# Reading the interface of a minibinder for UPF0122 protein NE646_08690

The target, UPF0122 protein NE646_08690 from Eubacteriales: MSKNLEIALLCDFYGELLTEKQRDCIVLYYDQDLSLGEIAENTGITRQGVRDSIKRGEATLLEMEEKLGLCRRYRQMYQGLERITQEAKNISLLNDNYNSSAEIERSVKAILETVKEIGE

The starting design, a 70-residue minibinder: MFRPSRRSIRRFFRRQASREPGAVREYRRLRRRYGAEGALRRVREALRSGDASPFAVALLALLMLDASAS

Predicted structure:
């Protein structure tokens, strides 16, 4: 898997740090899946200019993620929320299978509601 | 390819900003003194110069929240 496939995601976190040209080229290339030639045709700049804008934008996005780690921190948070969700669902299943405690079920539902609020 | 929703990313940025209560005050001060575009430019310059402090991250979060508020 190529790390460059995640460039669009890094742009969601750091896109305001790019020039408008760099951001536009990256979005067209990674989100809309245009070729360099198609981007050049649509924007009226040379194919080499498009390539340079994408490379400089990518370099900036990768540098910022290395320094700040916001995308990694976001992913870690959501991975944690996913694990909490699975454990809560496991507790609910165990409770249903043997004890059927209403207090336990209320706690499970509160946990899942909180996870949903954090993730939304 | 999984991609977080715009709302989810905005909530994440709010949390980053709230970790540094003084950052909201400083960001608003920059906006009053230099305007929205001037504040944006100053935050960009600090981050590009290598400032990775929690305070600078909170200012980036506020900039991203402002930019996506339309």
């Amino acid at each position: 898997m190529s790390k460059n496939l995640e460039i669009a995601l890094l742009c969601d976190f750091y896109g305001e740090l790019l020039t408008e040209k760099q951001r536009d080229c990256i979005v067209l290339y990674y989100d809309q899946d245009l070729s360099l030639g198609e981007i050049a045709e649509n924007t009226g700049i040379t194919r080499q200019g498009v390539r340079d804008s994408i490379k400089r934008g990518e370099a900036t996005l990768l540098e910022m993620e290395e320094k700040l780690g916001l995308c990694r921190r976001y992913r870690q948070m959501y991975q944690g929320l996913e694990r909490i969700t699975q454990e809560a669902k496991n507790i609910s299943l165990l409770n249903d299978n043997y004890n059927s405690s209403a207090e336990i079920e209320r706690s499970v539902k509160a946990i899942l509601e909180t996870v949903k609020e954090i993730g939304e | 390819m999984f991609r977080p929703s715009r709302r989810s990313i905005r909530r994440f940025f709010r949390r980053q900003a709230s970790r540094e209560p003084g950052a909201v005050r400083e960001y608003r001060r920059l906006r009053r003194r230099y305007g929205a575009e001037g504040a944006l430019r100053r935050v960009r310059e600090a981050l590009r110069s290598g400032d990775a402090s929690p305070f600078a991250v909170a200012l980036l979060a506020l900039l991203m929240l402002d930019a996506s508020a339309s």

The site is mostly helical. Target L9, F13, Y14, L17, L68, L70, Y74 and M77 offer nonpolar surface, while D12, E16, D31, E63 and R73 supply charge. The starting binder meets the target with its N-terminal loop and helices 1, 3 and 4.

All structures and binding effects here are predicted by computation, and none has been measured. Each variant makes swaps in the incumbent, the best binder design so far.

## 1. V57→W and L60→M

The predicted consequence of V57→W with L60→M for complex formation is a loss. On helix 4, V57 rests against target L70, and L60 against target Y14 and L17. The bulkier W57 meets target L68 and R73 instead, while M60 trades Y14 for L68. Either rearrangement could be responsible, and neither swap is kept.

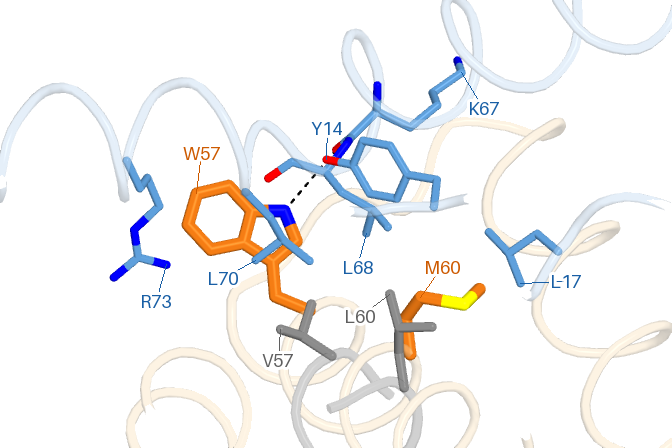
V57→W and L60→M near target Y14, L17, K67, L68, L70 and R73, with old side chains gray, new ones orange and target residues blue. These views use one predicted model apiece and draw its polar contacts as dashes; the text goes by what most predictions agree on, which may be fewer bonds.

## 2. P4→A

Versus the incumbent, the P4→A variant is predicted to bind about equally well. In the loop, proline touches target L9 and Y74, whereas alanine reaches only Y74. Binder R3 loses its salt bridge to target D12, but binder S8 and I9 settle against Y74, perhaps compensating. Proline stays.

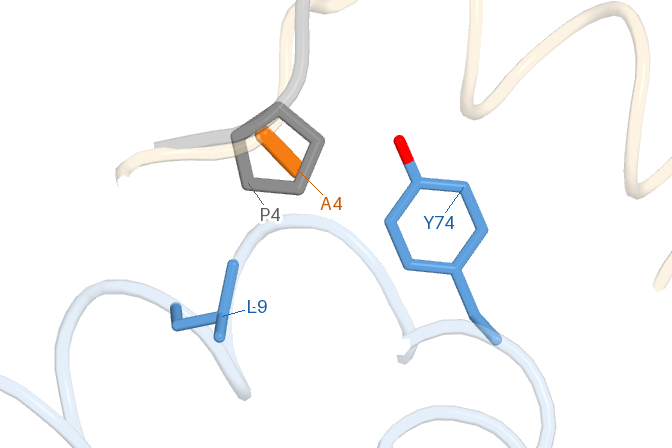
P4→A beside target L9 and Y74.

## 3. F12→I and F13→I

Together, F12→I and F13→I are computed to reduce affinity sharply. On helix 1, binder F12 lies among target F13, L70, R73, Y74 and M77, and binder F13 meets target F13. The variant cannot be placed reliably, so its contacts are unknown. Smaller, branched isoleucines may fail to replace one or both flat rings. The incumbent stands.

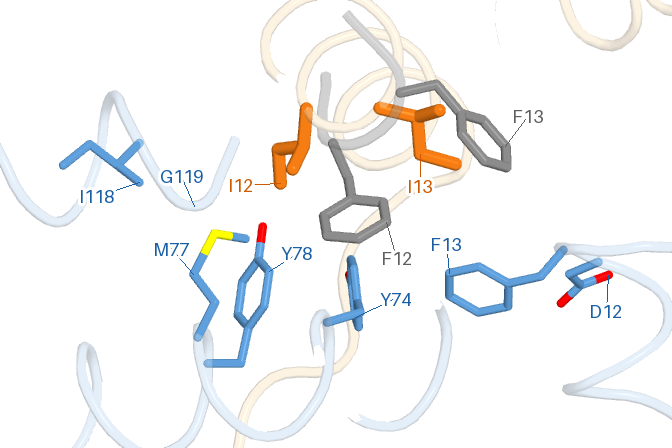
F12→I and F13→I laid onto the earlier design's pose, with target D12, F13, Y74, M77, Y78, I118 and G119.

## 4. L47→K

For L47→K, the modelled result is a loss of binding. Leucine on helix 3 touches target L17, while lysine finds no lasting partner. Charged groups are costly to remove from water, which plausibly makes lysine a poor match for this nonpolar spot. Leucine is retained.

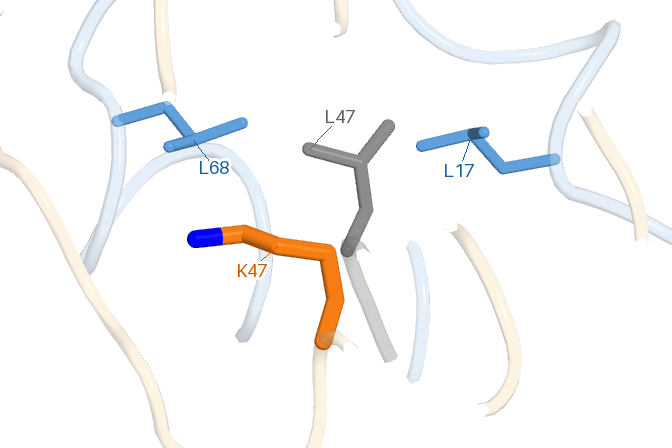
L47→K with target L17 and L68.

## 5. R44→V

Against the incumbent, R44→V is expected to give a much stronger binder. The helix 3 arginine forms a salt bridge with target E16, hydrogen-bonds to its backbone and leans on target L17. Valine merely grazes L17.

Those losses do not explain the gain, but the surroundings also shift. Binder L40 now meets target L17, binder F13 reaches target L70, and binder P4 touches target F13, although other contacts lapse. Removing the long arginine may let the nonpolar surfaces fit better, and exposed salt bridges often contribute little because water competes for both partners. This variant becomes the incumbent.

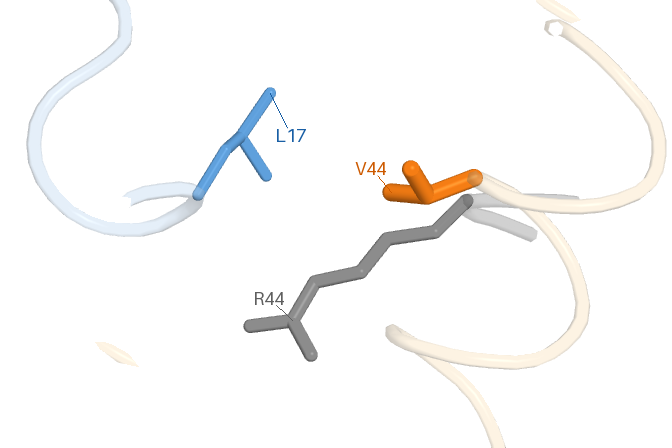
R44→V near target L17, with the old binder laid onto the new pose.

## 6. P4→Y and L47→I

P4→Y with L47→I is predicted to lower affinity. In the loop, Y4 keeps target L9 and Y74 but loses target F13. Binder position 47, now against target L68, adds target M64 and K67 as isoleucine. Meanwhile binder R3 loses its salt bridges to target D12 and D31, so a disturbed loop may outweigh the added packing. Both swaps are dropped.

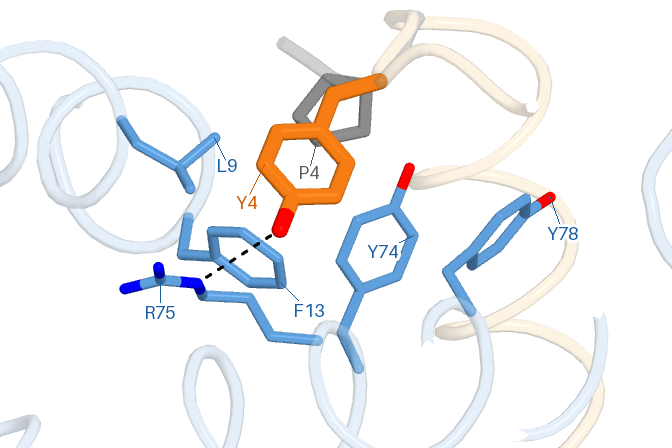
P4→Y among target L9, F13, Y74, R75 and Y78.

## 7. I9→L and V57→D

The computed effect of I9→L with V57→D on complex formation is a loss. On helix 1, leucine preserves isoleucine's contacts with target D12 and F13. On helix 4, aspartate gives up valine's packing against target L68 and L70 for a salt bridge to target R73. That trade seems the likelier cost, though neither swap is tested alone. The incumbent is unchanged.

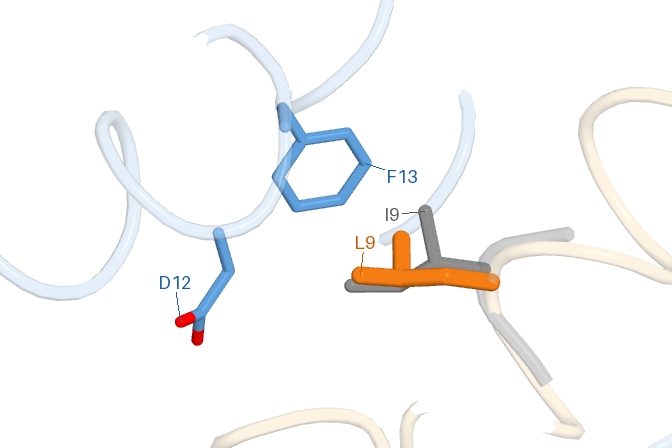
I9→L beside target D12 and F13.

## 8. P4→I and I9→E

Compared with the incumbent, the variant with P4→I and I9→E is predicted to be a far weaker binder. Binder P4 ordinarily touches target L9, F13 and Y74, and binder I9 touches target D12 and F13. No trustworthy arrangement emerges after the swaps. Repulsion between the new glutamate and target D12 is one possible cause, and an altered loop is another. Neither swap carries forward.

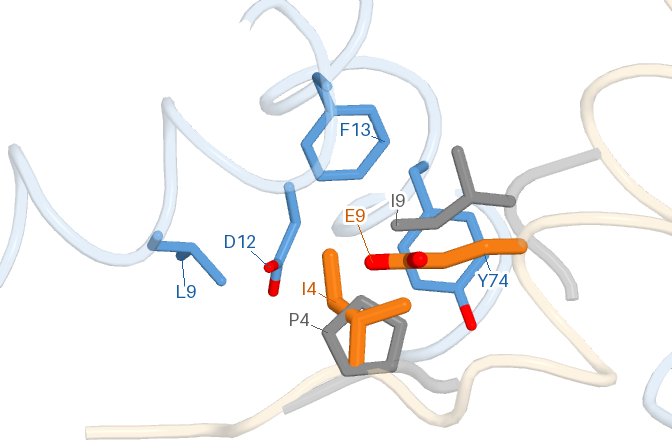
P4→I and I9→E with target L9, D12, F13 and Y74.

## 9. P4→A and F12→W

P4→A with F12→W is modelled as a strongly affinity-reducing change. A4 loses target L9 and F13. W12 keeps target L70, Y74 and M77 but exchanges R73 for F13, while binder F13 loses target L70. Alanine was tolerated earlier, but that was before R44→V, so tryptophan cannot be singled out. The pair is discarded.

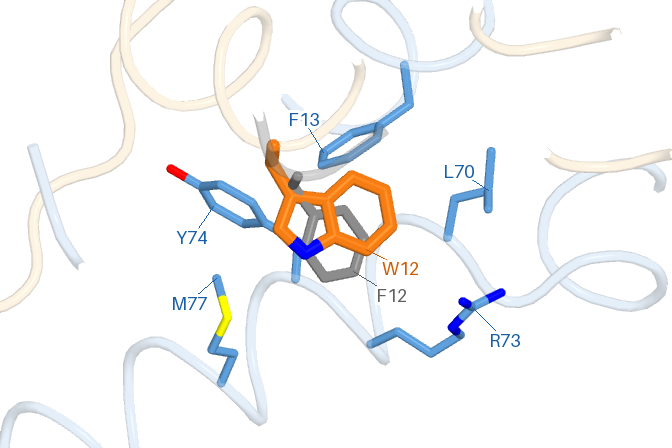
F12→W among target F13, L70, R73, Y74 and M77.

## 10. I9→W and F13→I

For I9→W with F13→I, the predicted consequence is a large loss of binding. Where I9 sat against target D12 and F13, tryptophan only brushes D12 and Y74. Binder I13 keeps target L70 but also lets go of target F13. Helix 1 thus covers less of that aromatic ring, a plausible reason for the drop. The incumbent holds.

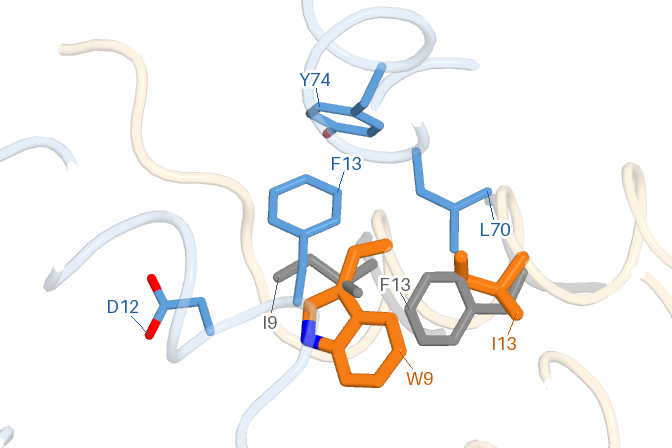
I9→W and F13→I near target D12, F13, L70 and Y74.

## 11. R7→Q and L60→Q

Versus the incumbent, R7→Q with L60→Q is expected to bind more weakly. Position 7 on helix 1 has no stable target contact before or after. Q60 keeps leucine's contact with target L68 and adds L70, but a polar amide among leucines may lose water without gaining hydrogen bonds. These swaps are left behind.

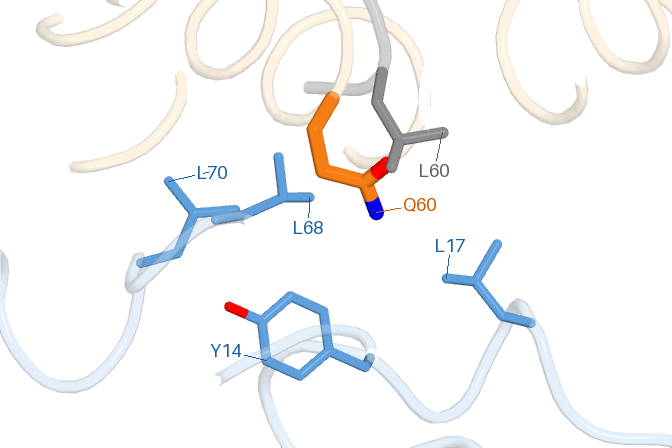
L60→Q with target Y14, L17, L68 and L70.

## 12. V57→T and A61→M

V57→T with A61→M is predicted to enhance affinity. On helix 4, T57 keeps target L68 and releases L70. M61 now reaches L70, where alanine made no consistent contact. A long, flexible, nonpolar side chain plausibly suits that leucine, although the credit belongs to the pair. Both swaps join R44→V in the incumbent.

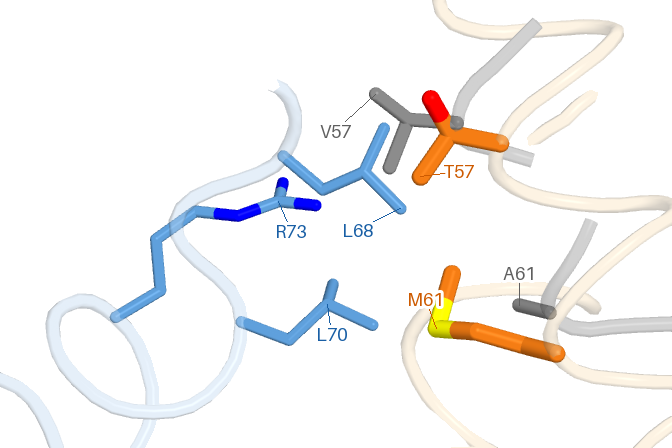
V57→T and A61→M beside target L68, L70 and R73.

## 13. F13→I and R48→L

The modelled consequence of F13→I with R48→L is a loss of binding. Binder I13 again keeps target L70 while losing target F13. On helix 3, L48 still touches target E63 but cannot form arginine's salt bridge with it. Either loss could matter, and the incumbent remains.

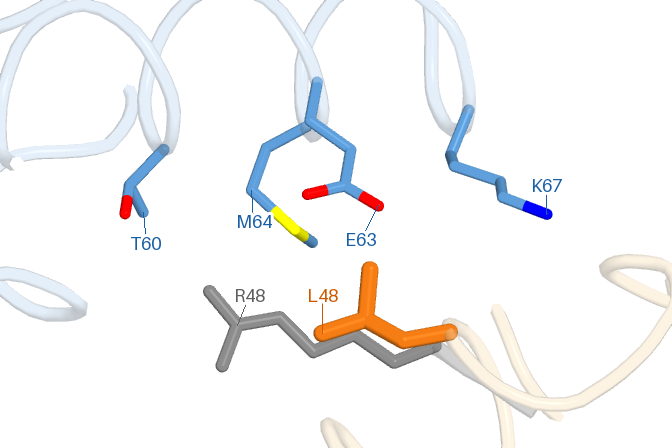
R48→L near target T60, E63, M64 and K67.

## 14. A36→P

Relative to the incumbent, A36→P is predicted to give a comparable binder. Neither residue engages the target steadily from this helix 3 position. Proline often disrupts helices but appears tolerated here. Alanine stays.

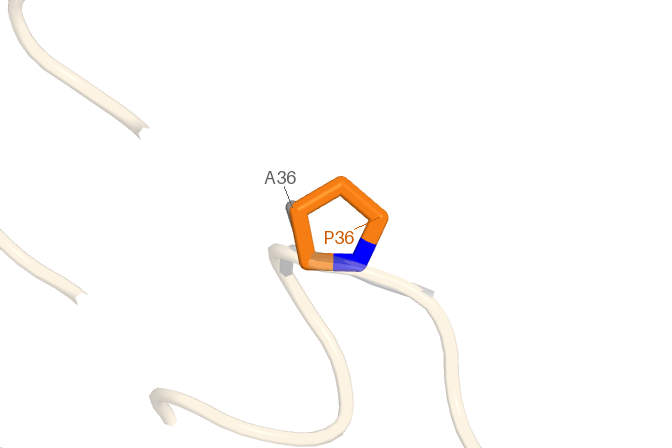
A36→P, with no target residue near enough to draw.

## 15. M64→L

M64→L is computed to be roughly affinity-neutral. The helix 4 methionine spans target Y14, E16 and L17, whereas leucine touches only L17. That nonpolar contact may be what matters most at this position. Methionine is retained.

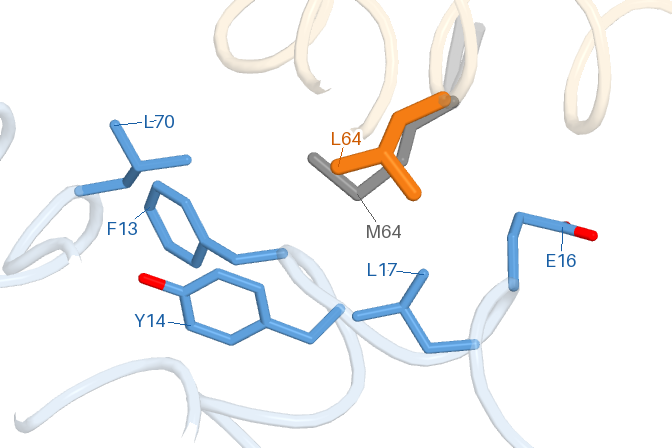
Binder M64→L with target F13, Y14, E16, L17 and L70.

## 16. F12→W and S68→A

For F12→W with S68→A, the predicted effect on complex formation is a gain. W12 keeps target R73, Y74 and M77 and adds L70. On helix 4, A68 touches target E16 just as serine did. Binder F2 also settles against target L9, Y74 and R75, while binder S8 loses its hydrogen bond to Y74.

The larger ring may cover this patch better, but neither swap is isolated. Tryptophan fared very differently in variant 9, which had A4 and lacked T57, M61 and A68, so its value may depend on context. Both swaps are kept.

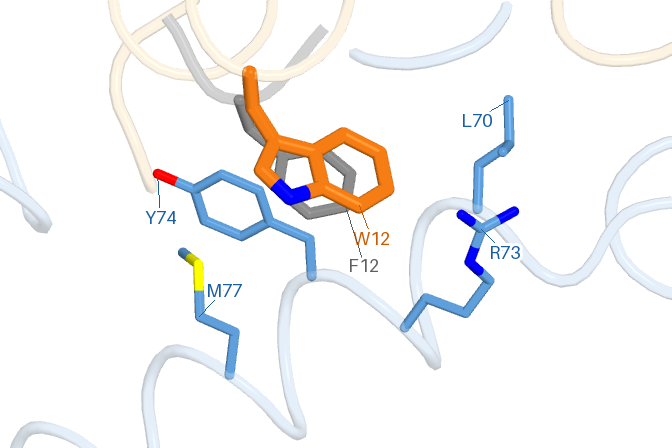
F12→W against target L70, R73, Y74 and M77.

## What this target wants

The best design carries F12→W, R44→V, V57→T, A61→M and S68→A. It is predicted to bind far better than the start, with a confidently modelled interface.

Its sequence: MFRPSRRSIRRWFRRQASREPGAVREYRRLRRRYGAEGALRRVVEALRSGDASPFATALLMLLMLDAAAS

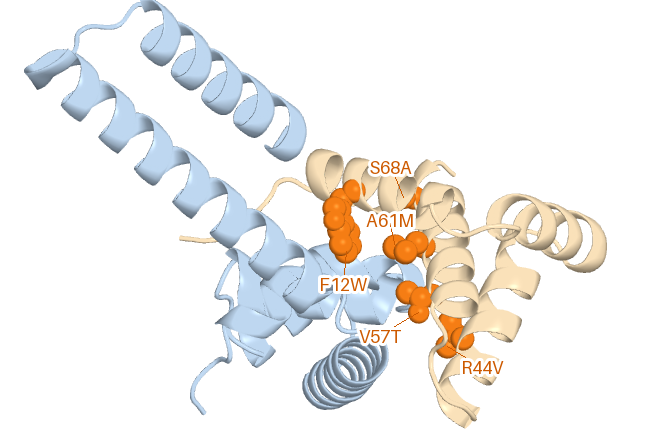
The final complex, with the target pale blue, the binder pale orange and side chains that differ from the start as orange spheres.

The predictions favor a nonpolar core built on aromatic rings at binder positions 12 and 13, covering target F13, L70, Y74 and M77. Isoleucine at binder position 9 and proline at 4 support it. On helices 3 and 4, they favor valine over arginine at 44, leucines at 47 and 60, and threonine at 57 paired with methionine at 61, facing target L17, L68 and L70. Binder position 64 accepts methionine or leucine. Around this core, binder R3 pairs with target D12 and D31, binder R6 with target E16, and binder R48 with target E63.

The predictions disfavor lysine at binder position 47. On the less certain evidence of paired swaps, they also disfavor isoleucine in place of the aromatic rings, glutamate or tryptophan at 9, aspartate or tryptophan at 57, and glutamine at 60. On this target, a salt bridge appears to be a poor bargain when it costs nonpolar fit.